Student: A lone tryptophan ends the chain of this target, a MarR family transcriptional regulator from Tetrasphaera. I have the target and a 66-residue minibinder to pair with it.

Target sequence: MQRLADDLVDALLAASRALVGVSSASLAEVADSLTLTQFRTLVLLAEDPDCTLGHLAKRLGVNASTAQRQVDRLVSLRLVHRREAADDRRQVSLRLTAPAERLVERVLTSRRTAIATIVGRMPTAHQQLLIEALSDFATAAGEHRQVAAAAPGW

Starting binder: MSERERELRRAYRDFSREQDRFQHVFQKILRSGNDSPEEQREFRRALERLQEAFERYQRALERANQ

Backbone model:
């Protein structure tokens, strides 16, 4: 009984390493134009449209002044703009510009394509089983509205 | 054990090592909040090493499955 659970954990760890490898290749596509911190910030804003600076600081794990400087830099690069909240003019939200959205989409599409290539090497019957198992795993890990695969780091 | 299996084990070990190194660099840079040229170079080097190790691992895996 315990051996099956250990084998499953080992399989998940191997899959996680493959996903990190694929994600790192996709990240390389922007590494010459953005710092790591800048790219991570753009991804977080793509996931949470109209995020406030306070929420961003928490997601990045930095204090507010650090988040402010990072946002100011992205605004100067025309990758982020600030908007006043419709019902509270003192509440400022952050939103990606169209170029930033396209940049994030390109990297995420590249990652998706690379994952699809790996999946394409699998027998079709195993692909369906994997969908069900990973969906169950994501639910157990506390993910809602998730597809089966969890993306490492971004 | 065959040469293909030995190569695969080495490639996986190297990939795992470079992944750990990359994650360490990644976390260090995010926590510092700095975007210094030195940190950018360190990040790019770690990323290049990880990509190379991953490619070697993928090739070794392909050969072991033939």
């Amino acid at each position: 009984m315990q051996r099956l659970a250990d084998d499953l954990v080992d399989a998940l760890l191997a899959a996680s390493r493959a996903l990190v490898g694929v994600s790192s290749a996709s990240l390389a596509e922007v590494a010459d134009s953005l710092t790591l911190t800048q790219f991570r910030t753009l991804v977080l804003l793509a996931e949470d449209p109209d995020c406030t600076l306070g929420h961003l600081a928490k997601r990045l794990g930095v204090n507010a002044s650090t988040a402010q400087r990072q946002v100011d830099r992205l605004v100067s690069l025309r990758l982020v703009h600030r908007r006043e909240a419709a019902d509270d003019r003192r509440q400022v939200s952050l939103r990606l510009t169209a170029p930033a959205e396209r940049l994030v989409e390109r990297v995420l599409t590249s990652r998706r394509t690379a994952i699809a290539t790996i999946v394409g090497r699998m027998p079709t019957a195993h692909q369906q089983l994997l969908i069900e198992a990973l969906s169950d795993f994501a639910t157990a890990a506390g993910e809602h509205r998730q597809v089966a695969a969890a993306a490492p780091g971004w | 054990m065959s040469e293909r299996e030995r190569e695969l084990r080495r490639a996986y070990r190297d990939f795992s090592r470079e992944q750990d190194r990359f994650q360490h660099v990644f976390q260090k840079i995010l926590r510092s909040g700095n975007d210094s040229p030195e940190e950018q170079r360190e990040f790019r080097r770690a990323l290049e090493r990880l990509q190379e190790a991953f490619e070697r691992y993928q090739r070794a895996l392909e050969r072991a499955n033939q």

Tutor: Every structure and outcome here is a prediction, with no binding measurements behind it. The binder has two helices joined by a loop, and at first no reliable position on the target. We compare each design with the template, the best one so far.

Student: Should L47→F, in the binder's second helix, go into an affinity-maturation round?

Tutor: No; it is predicted to undermine binding. Neither the leucine nor the bulkier phenylalanine version docks convincingly, so there are no trustworthy contacts to explain the difference. The starting binder remains the template.

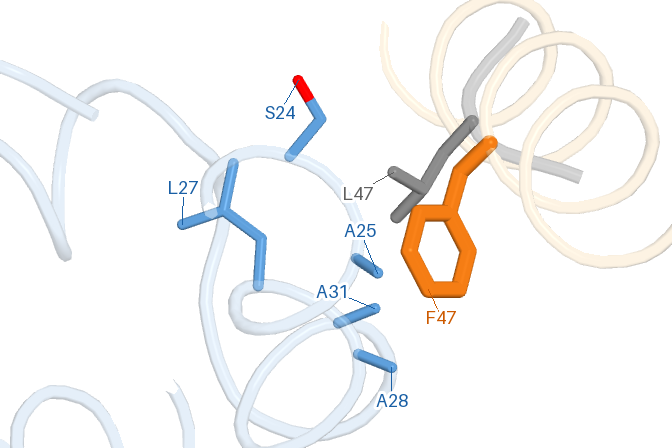
Binder L47→F near target S24, L27 and A28, with the old side chain gray, the new one orange and target residues blue. These views use one predicted model apiece and draw its polar contacts as dashes; only those that persist from model to model count as bonds in the text.

Student: I'm deciding whether to order F15→D with Q51→V, one in each helix. Better or worse than the template?

Tutor: Better; predicted binding improves, and this becomes the template. A defined binding position now emerges. Binder V51 rests against target S24, while D15 makes no lasting contact. A compact nonpolar valine plausibly fits against the target's helix better than glutamine, though the two substitutions share the credit.

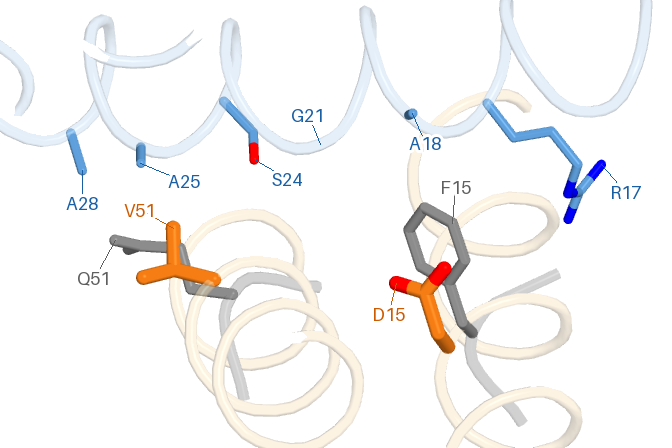
Binder Q51→V and F15→D, with target R17, G21, S24 and A28.

Student: Explain briefly how E48→Y, in the second helix, changes binding.

Tutor: It boosts predicted binding and is carried forward. The glutamate had no steady partner, whereas the tyrosine lies against target A28 and hydrogen-bonds to target D32. Binder R44 also settles onto target A31. The likely reason is that a ring can cover the small alanine while its hydroxyl serves an aspartate that glutamate would repel.

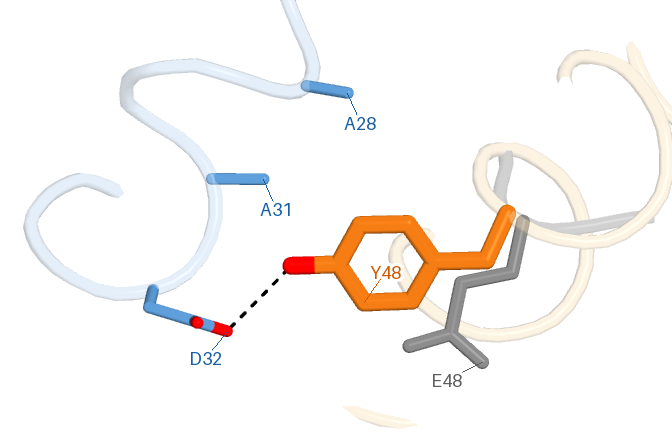
Binder E48→Y, with target A28, A31 and D32.

Student: Do S16→Q and L30→D in the first helix, plus D35→E in the loop, merit a place?

Tutor: They're optional; predicted binding is about the same, so the template stays. Binder Q16 still hydrogen-bonds to target R17, and E35 preserves the hydrogen bonds to target T35 and T37. D30 trades leucine's packing on target L36 and R40 for a salt bridge with R40. Binder D20 gains a salt bridge to R17, but I29 leaves L36. The polar gains may simply offset the lost packing.

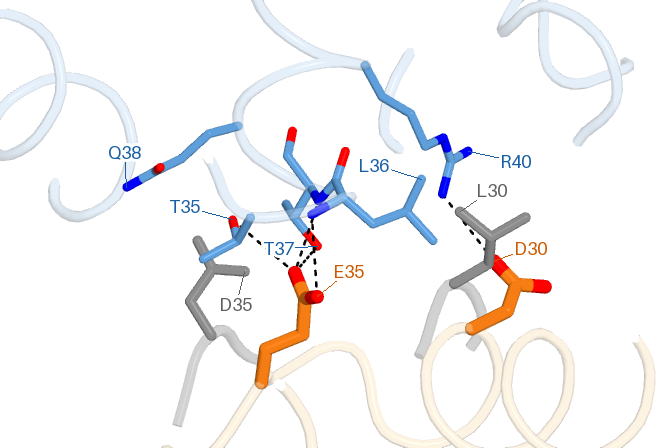
Binder D35→E and L30→D, with target T35, L36, T37 and R40.

Student: Would N34→S, in the loop, bind better or worse?

Tutor: Neither; the prediction is about the same, and the template stands. Asparagine and serine both just graze target T37, so this position probably contributes little.

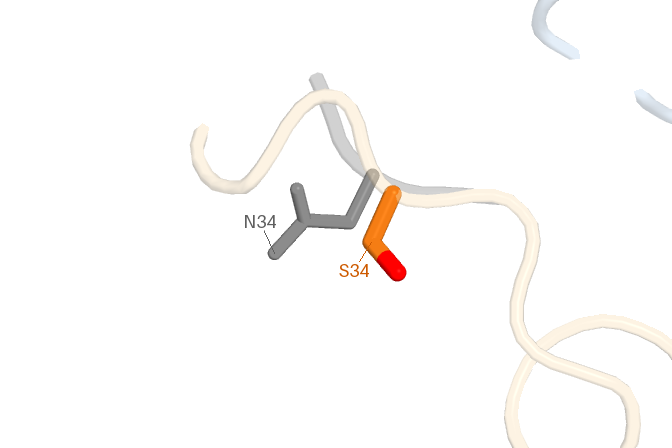
Binder N34→S, with no target residue near enough to be drawn.

Student: What do Q19→H in the first helix and Q40→D in the second do?

Tutor: They leave predicted binding as is and aren't adopted. Histidine, like glutamine, lies against target R17 and V20 and hydrogen-bonds to the backbone of R17. Binder D40 touches target T35, as Q40 did. Each replacement appears to do its predecessor's job, and an added contact between binder V51 and target A25 brings no evident benefit.

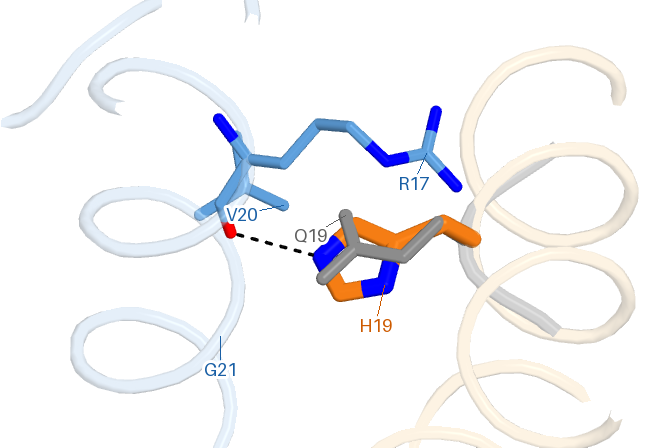
Binder Q19→H, with target R17, V20 and G21.

Student: Should I include Y12→R in the first helix, with Q58→N and E62→Q in the second?

Tutor: That's optional; modelled binding seems unaffected, and we keep the template. Binder positions 12 and 16 lose their hydrogen bonds to target R17. Position 58 no longer brushes target R121, and neutralizing E62 removes its salt bridge to that arginine. Since these losses are tolerated, I infer that these outlying polar contacts carry little weight.

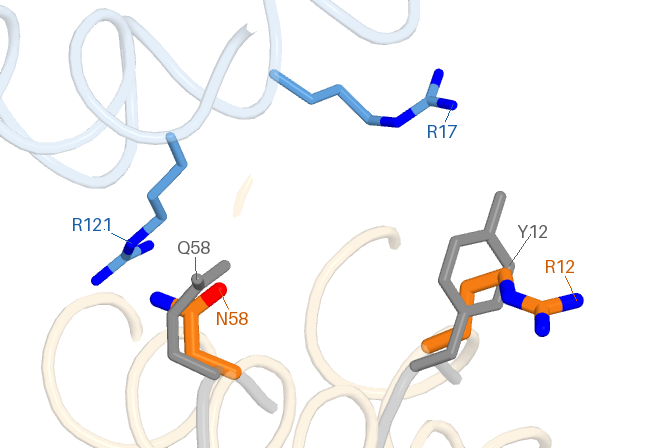
Binder Y12→R and Q58→N, with target R17 and R121.

Student: How would an order of Q23→I in the first helix, D35→Y in the loop and L47→Y in the second helix compare?

Tutor: Far worse; predicted binding drops sharply, so the template holds. The binder no longer docks reliably. Q23 only skimmed target V20, but D35 hydrogen-bonded to target T35 and T37, and L47 nestled against target S24, L27 and A28. Tyrosine could be too bulky at either place, which would fit the earlier L47→F result, but no single substitution is isolated.

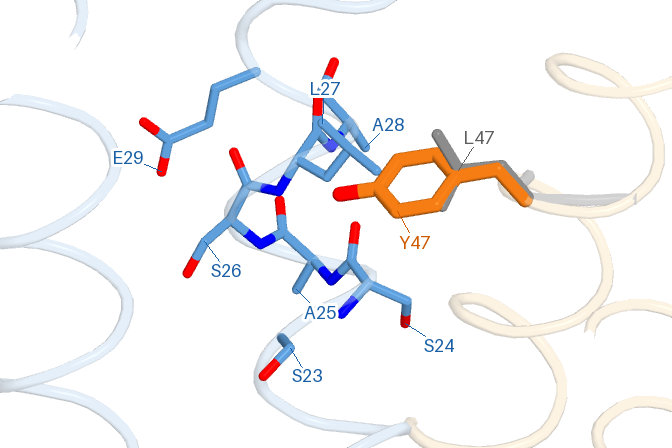
Binder L47→Y, overlaid on the earlier design's pose, with target S24, L27 and A28.

Student: What is the effect of I29→L, late in the first helix, with D35→P in the loop?

Tutor: The pair severely erodes predicted binding and is dropped. Binder L29 touches target L36 just as isoleucine did. Proline, however, gives up the hydrogen bonds to target T35 and T37 and hardly reaches T37. That makes it the likelier cause: it has no carboxylate to accept bonds from the threonines, and it constrains the loop. Glutamate, which kept those bonds, was tolerated.

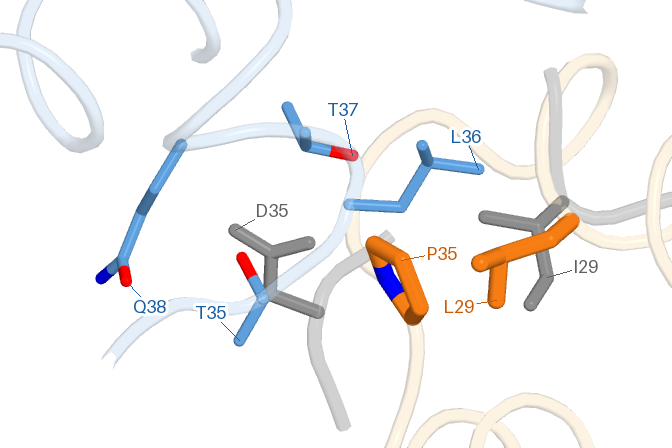
Binder D35→P and I29→L, with target T35, L36 and T37.

Student: Should Q19→H with F26→R, both in the first helix, go forward?

Tutor: Yes; they are predicted to boost binding, giving a new template. Binder H19 stays against target R17 and V20, though without the backbone hydrogen bond. F26 lay against target L36 and the terminal tryptophan, W154. Arginine keeps the L36 contact and hydrogen-bonds to W154's backbone, but brings its positive charge near target R40. Binder V51 gains target A25, while S16 and I29 lose their partners. With such mixed changes, the contacts don't clearly explain the gain.

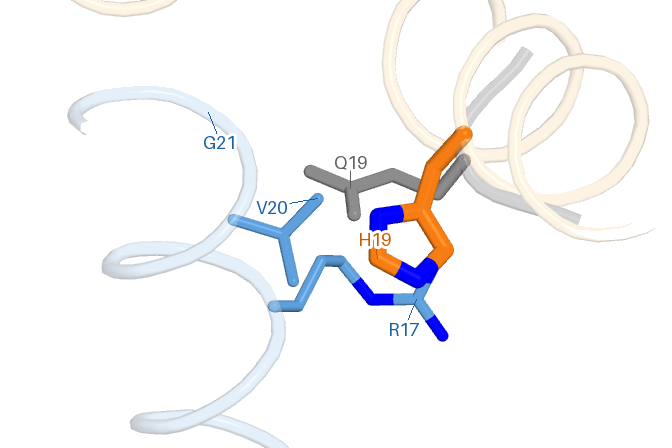
Binder Q19→H, with target R17, V20 and G21.

Student: Is R9→A and R26→E in the first helix, with F54→G in the second, better or worse?

Tutor: Much worse; predicted binding falls steeply, and the template stays. Binder position 9 has no steady contact either way. E26 still touches target L36 but loses the bond to W154, and binder E62 loses its salt bridge to R121. F54 covered target A18, G21 and V22, all of which glycine abandons. I suspect that loss most, since these small residues leave room for a large side chain and glycine also destabilizes helices.

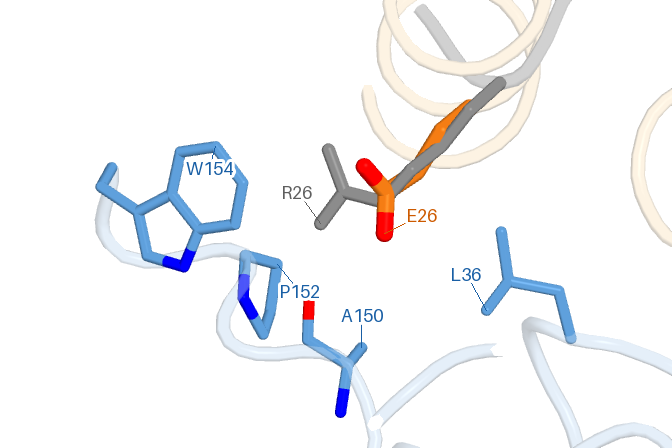
Binder R26→E, with target L36, P152 and W154.

Student: What about R26→G in the first helix and E62→D in the second?

Tutor: They erode predicted binding and aren't kept. Glycine removes the like-charge encounter with target R40, but loses the bond to W154 and scarcely touches L36. The shorter D62 no longer reaches target R121. Because that salt bridge seemed dispensable in the design with E62→Q, the missing side chain at 26 is the more probable cause.

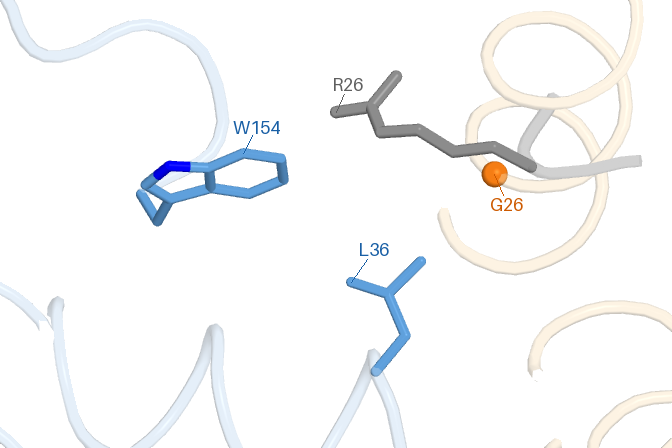
Binder R26→G, with target L36 and W154.

Student: Do D15→F, R26→F and L30→V, all in the first helix, belong in the maturation round?

Tutor: Yes; predicted binding improves, and this is now the template. Two of them restore starting residues. Where D15 only grazed target R17, F15 lies across R17 and G21. F26 returns to target L36 and W154, removing the positive charge near R40. V30 keeps leucine's contact with R40 but lets go of L36, which binder I29 touches again. Binder Y12 and Q40 gain hydrogen bonds to R17 and the L36 backbone, respectively, while target A18 and A25 lose contacts. Broader aromatic packing is a plausible explanation, but the credit belongs to the set.

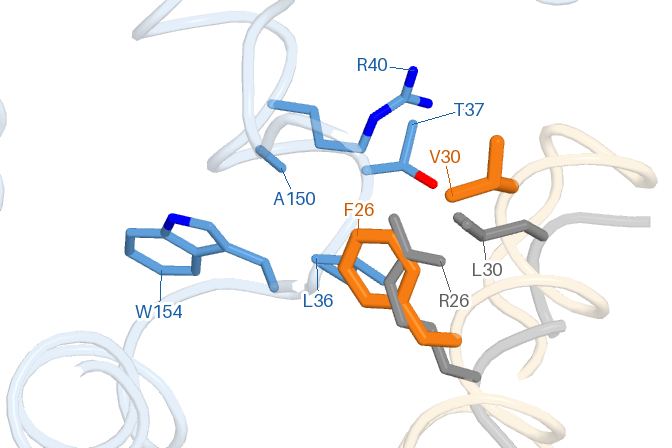
Binder R26→F and L30→V, with target L36, R40 and W154.

Student: If I order F54→Y, in the second helix, do I gain or lose?

Tutor: Neither; predicted binding is about the same, so F54 stays. Both rings cover target G21 and V22, and the hydroxyl finds no partner. The ring appears to be the useful part.

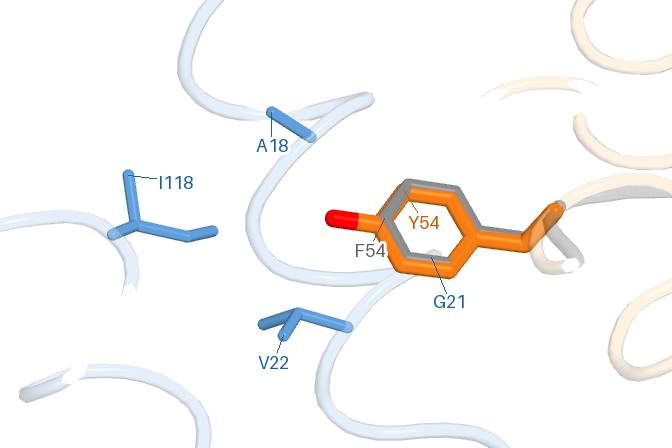
Binder F54→Y, with target A18, G21 and V22.

Student: How does F15→N in the first helix, with R44→P and F54→L in the second, change things?

Tutor: It greatly erodes predicted binding, and the template is retained. No dependable docked position remains. Binder F15 and F54 had covered the target around G21, and R44 lay against target A31 and hydrogen-bonded to its backbone. Both rings are gone, and proline may distort the second helix. Earlier templates docked with D15, so losing that ring alone is unlikely to explain it.

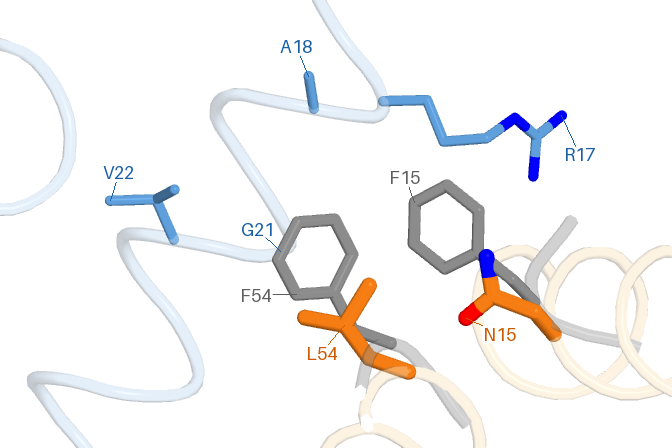
Binder F54→L and F15→N, with target R17, G21 and V22.

Student: Should H19→F, in the first helix, be taken forward?

Tutor: No; it is predicted to undermine binding, so H19 remains. Phenylalanine touches the same target residues, R17 and V20, while binder Q40 loses its bond to the L36 backbone. The local contacts don't explain the drop. Since glutamine and histidine are both tolerated, a polar side chain may suit this spot beside an arginine.

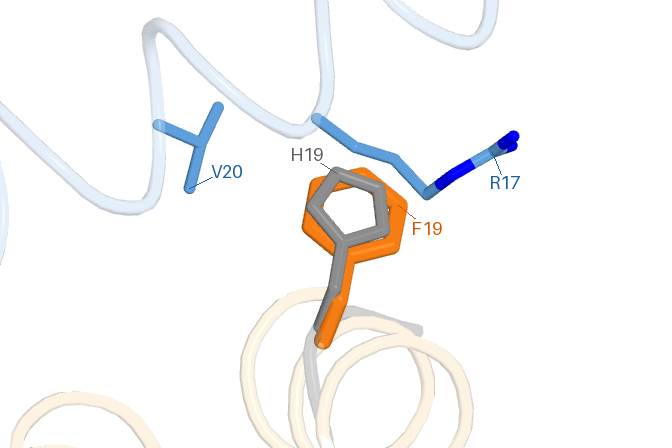
Binder H19→F, with target R17 and V20.

Student: And is Y48→I with Q58→F, both in the second helix, a better or worse order?

Tutor: Worse; predicted binding drops, and the template stays. Binder I48 loses tyrosine's packing on target A28 and A31 and its hydrogen bond to D32. F58 exchanges a hydrogen bond to target R121 for packing on I118 and R121. Binder Q40 again loses its backbone bond, and minor gains elsewhere don't compensate. Given that Y48 helped on its own, its removal probably costs most.

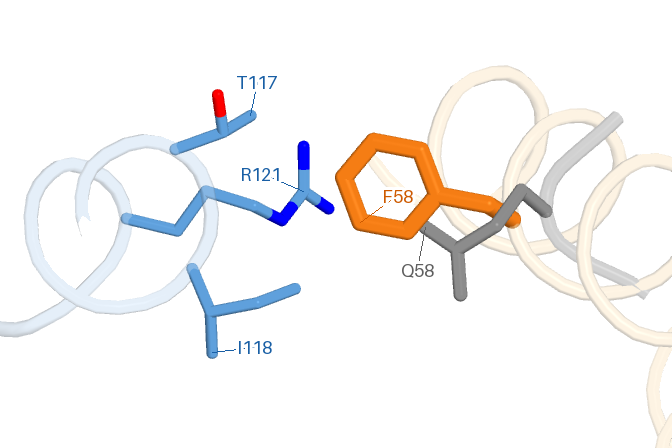
Binder Q58→F, with target T117, I118 and R121.

Student: Which design is best overall?

Tutor: The template we now hold, differing from the start by Q19→H, L30→V, E48→Y and Q51→V. Its predicted binding is far better, and its interface is modelled with confidence.

Final binder: MSERERELRRAYRDFSREHDRFQHVFQKIVRSGNDSPEEQREFRRALYRLVEAFERYQRALERANQ

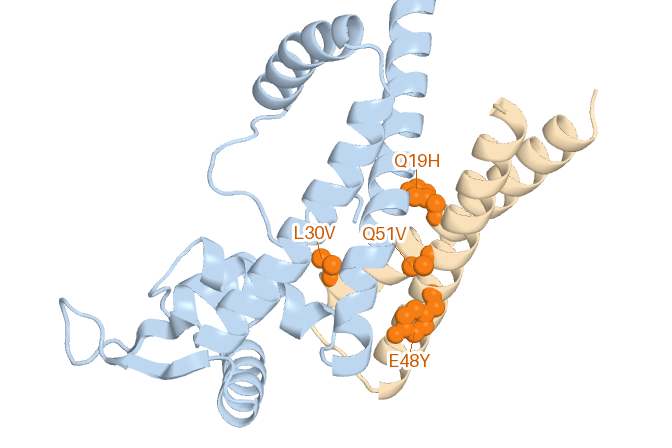
The final complex, with the target pale blue, the binder pale orange and side chains that differ from the start as orange spheres.

Student: So what does this target want from a binder?

Tutor: The predictions favor nonpolar coverage of the small residues along its helix, with well-placed polar anchors. Binder Y48 has the clearest support, covering target A28 and A31 and bonding to D32. Aliphatic L47 and V51 fit around target S24. Around target G21, the predictions favor phenylalanine at binder position 15 and phenylalanine or tyrosine at 54. Position 19 suits histidine or glutamine beside target R17. Position 26 wants a substantial side chain, phenylalanine or arginine, against target L36 and W154, and loop position 35 wants a carboxylate for target T35 and T37.

They disfavor phenylalanine at binder position 19 and, less certainly, aromatics at 47. Glycine at 26 or 54, proline at 35 or 44, and losing Y48 also look unwise, although that evidence comes from combined substitutions. Binder position 34 and the polar contacts with target R121 appear to matter little.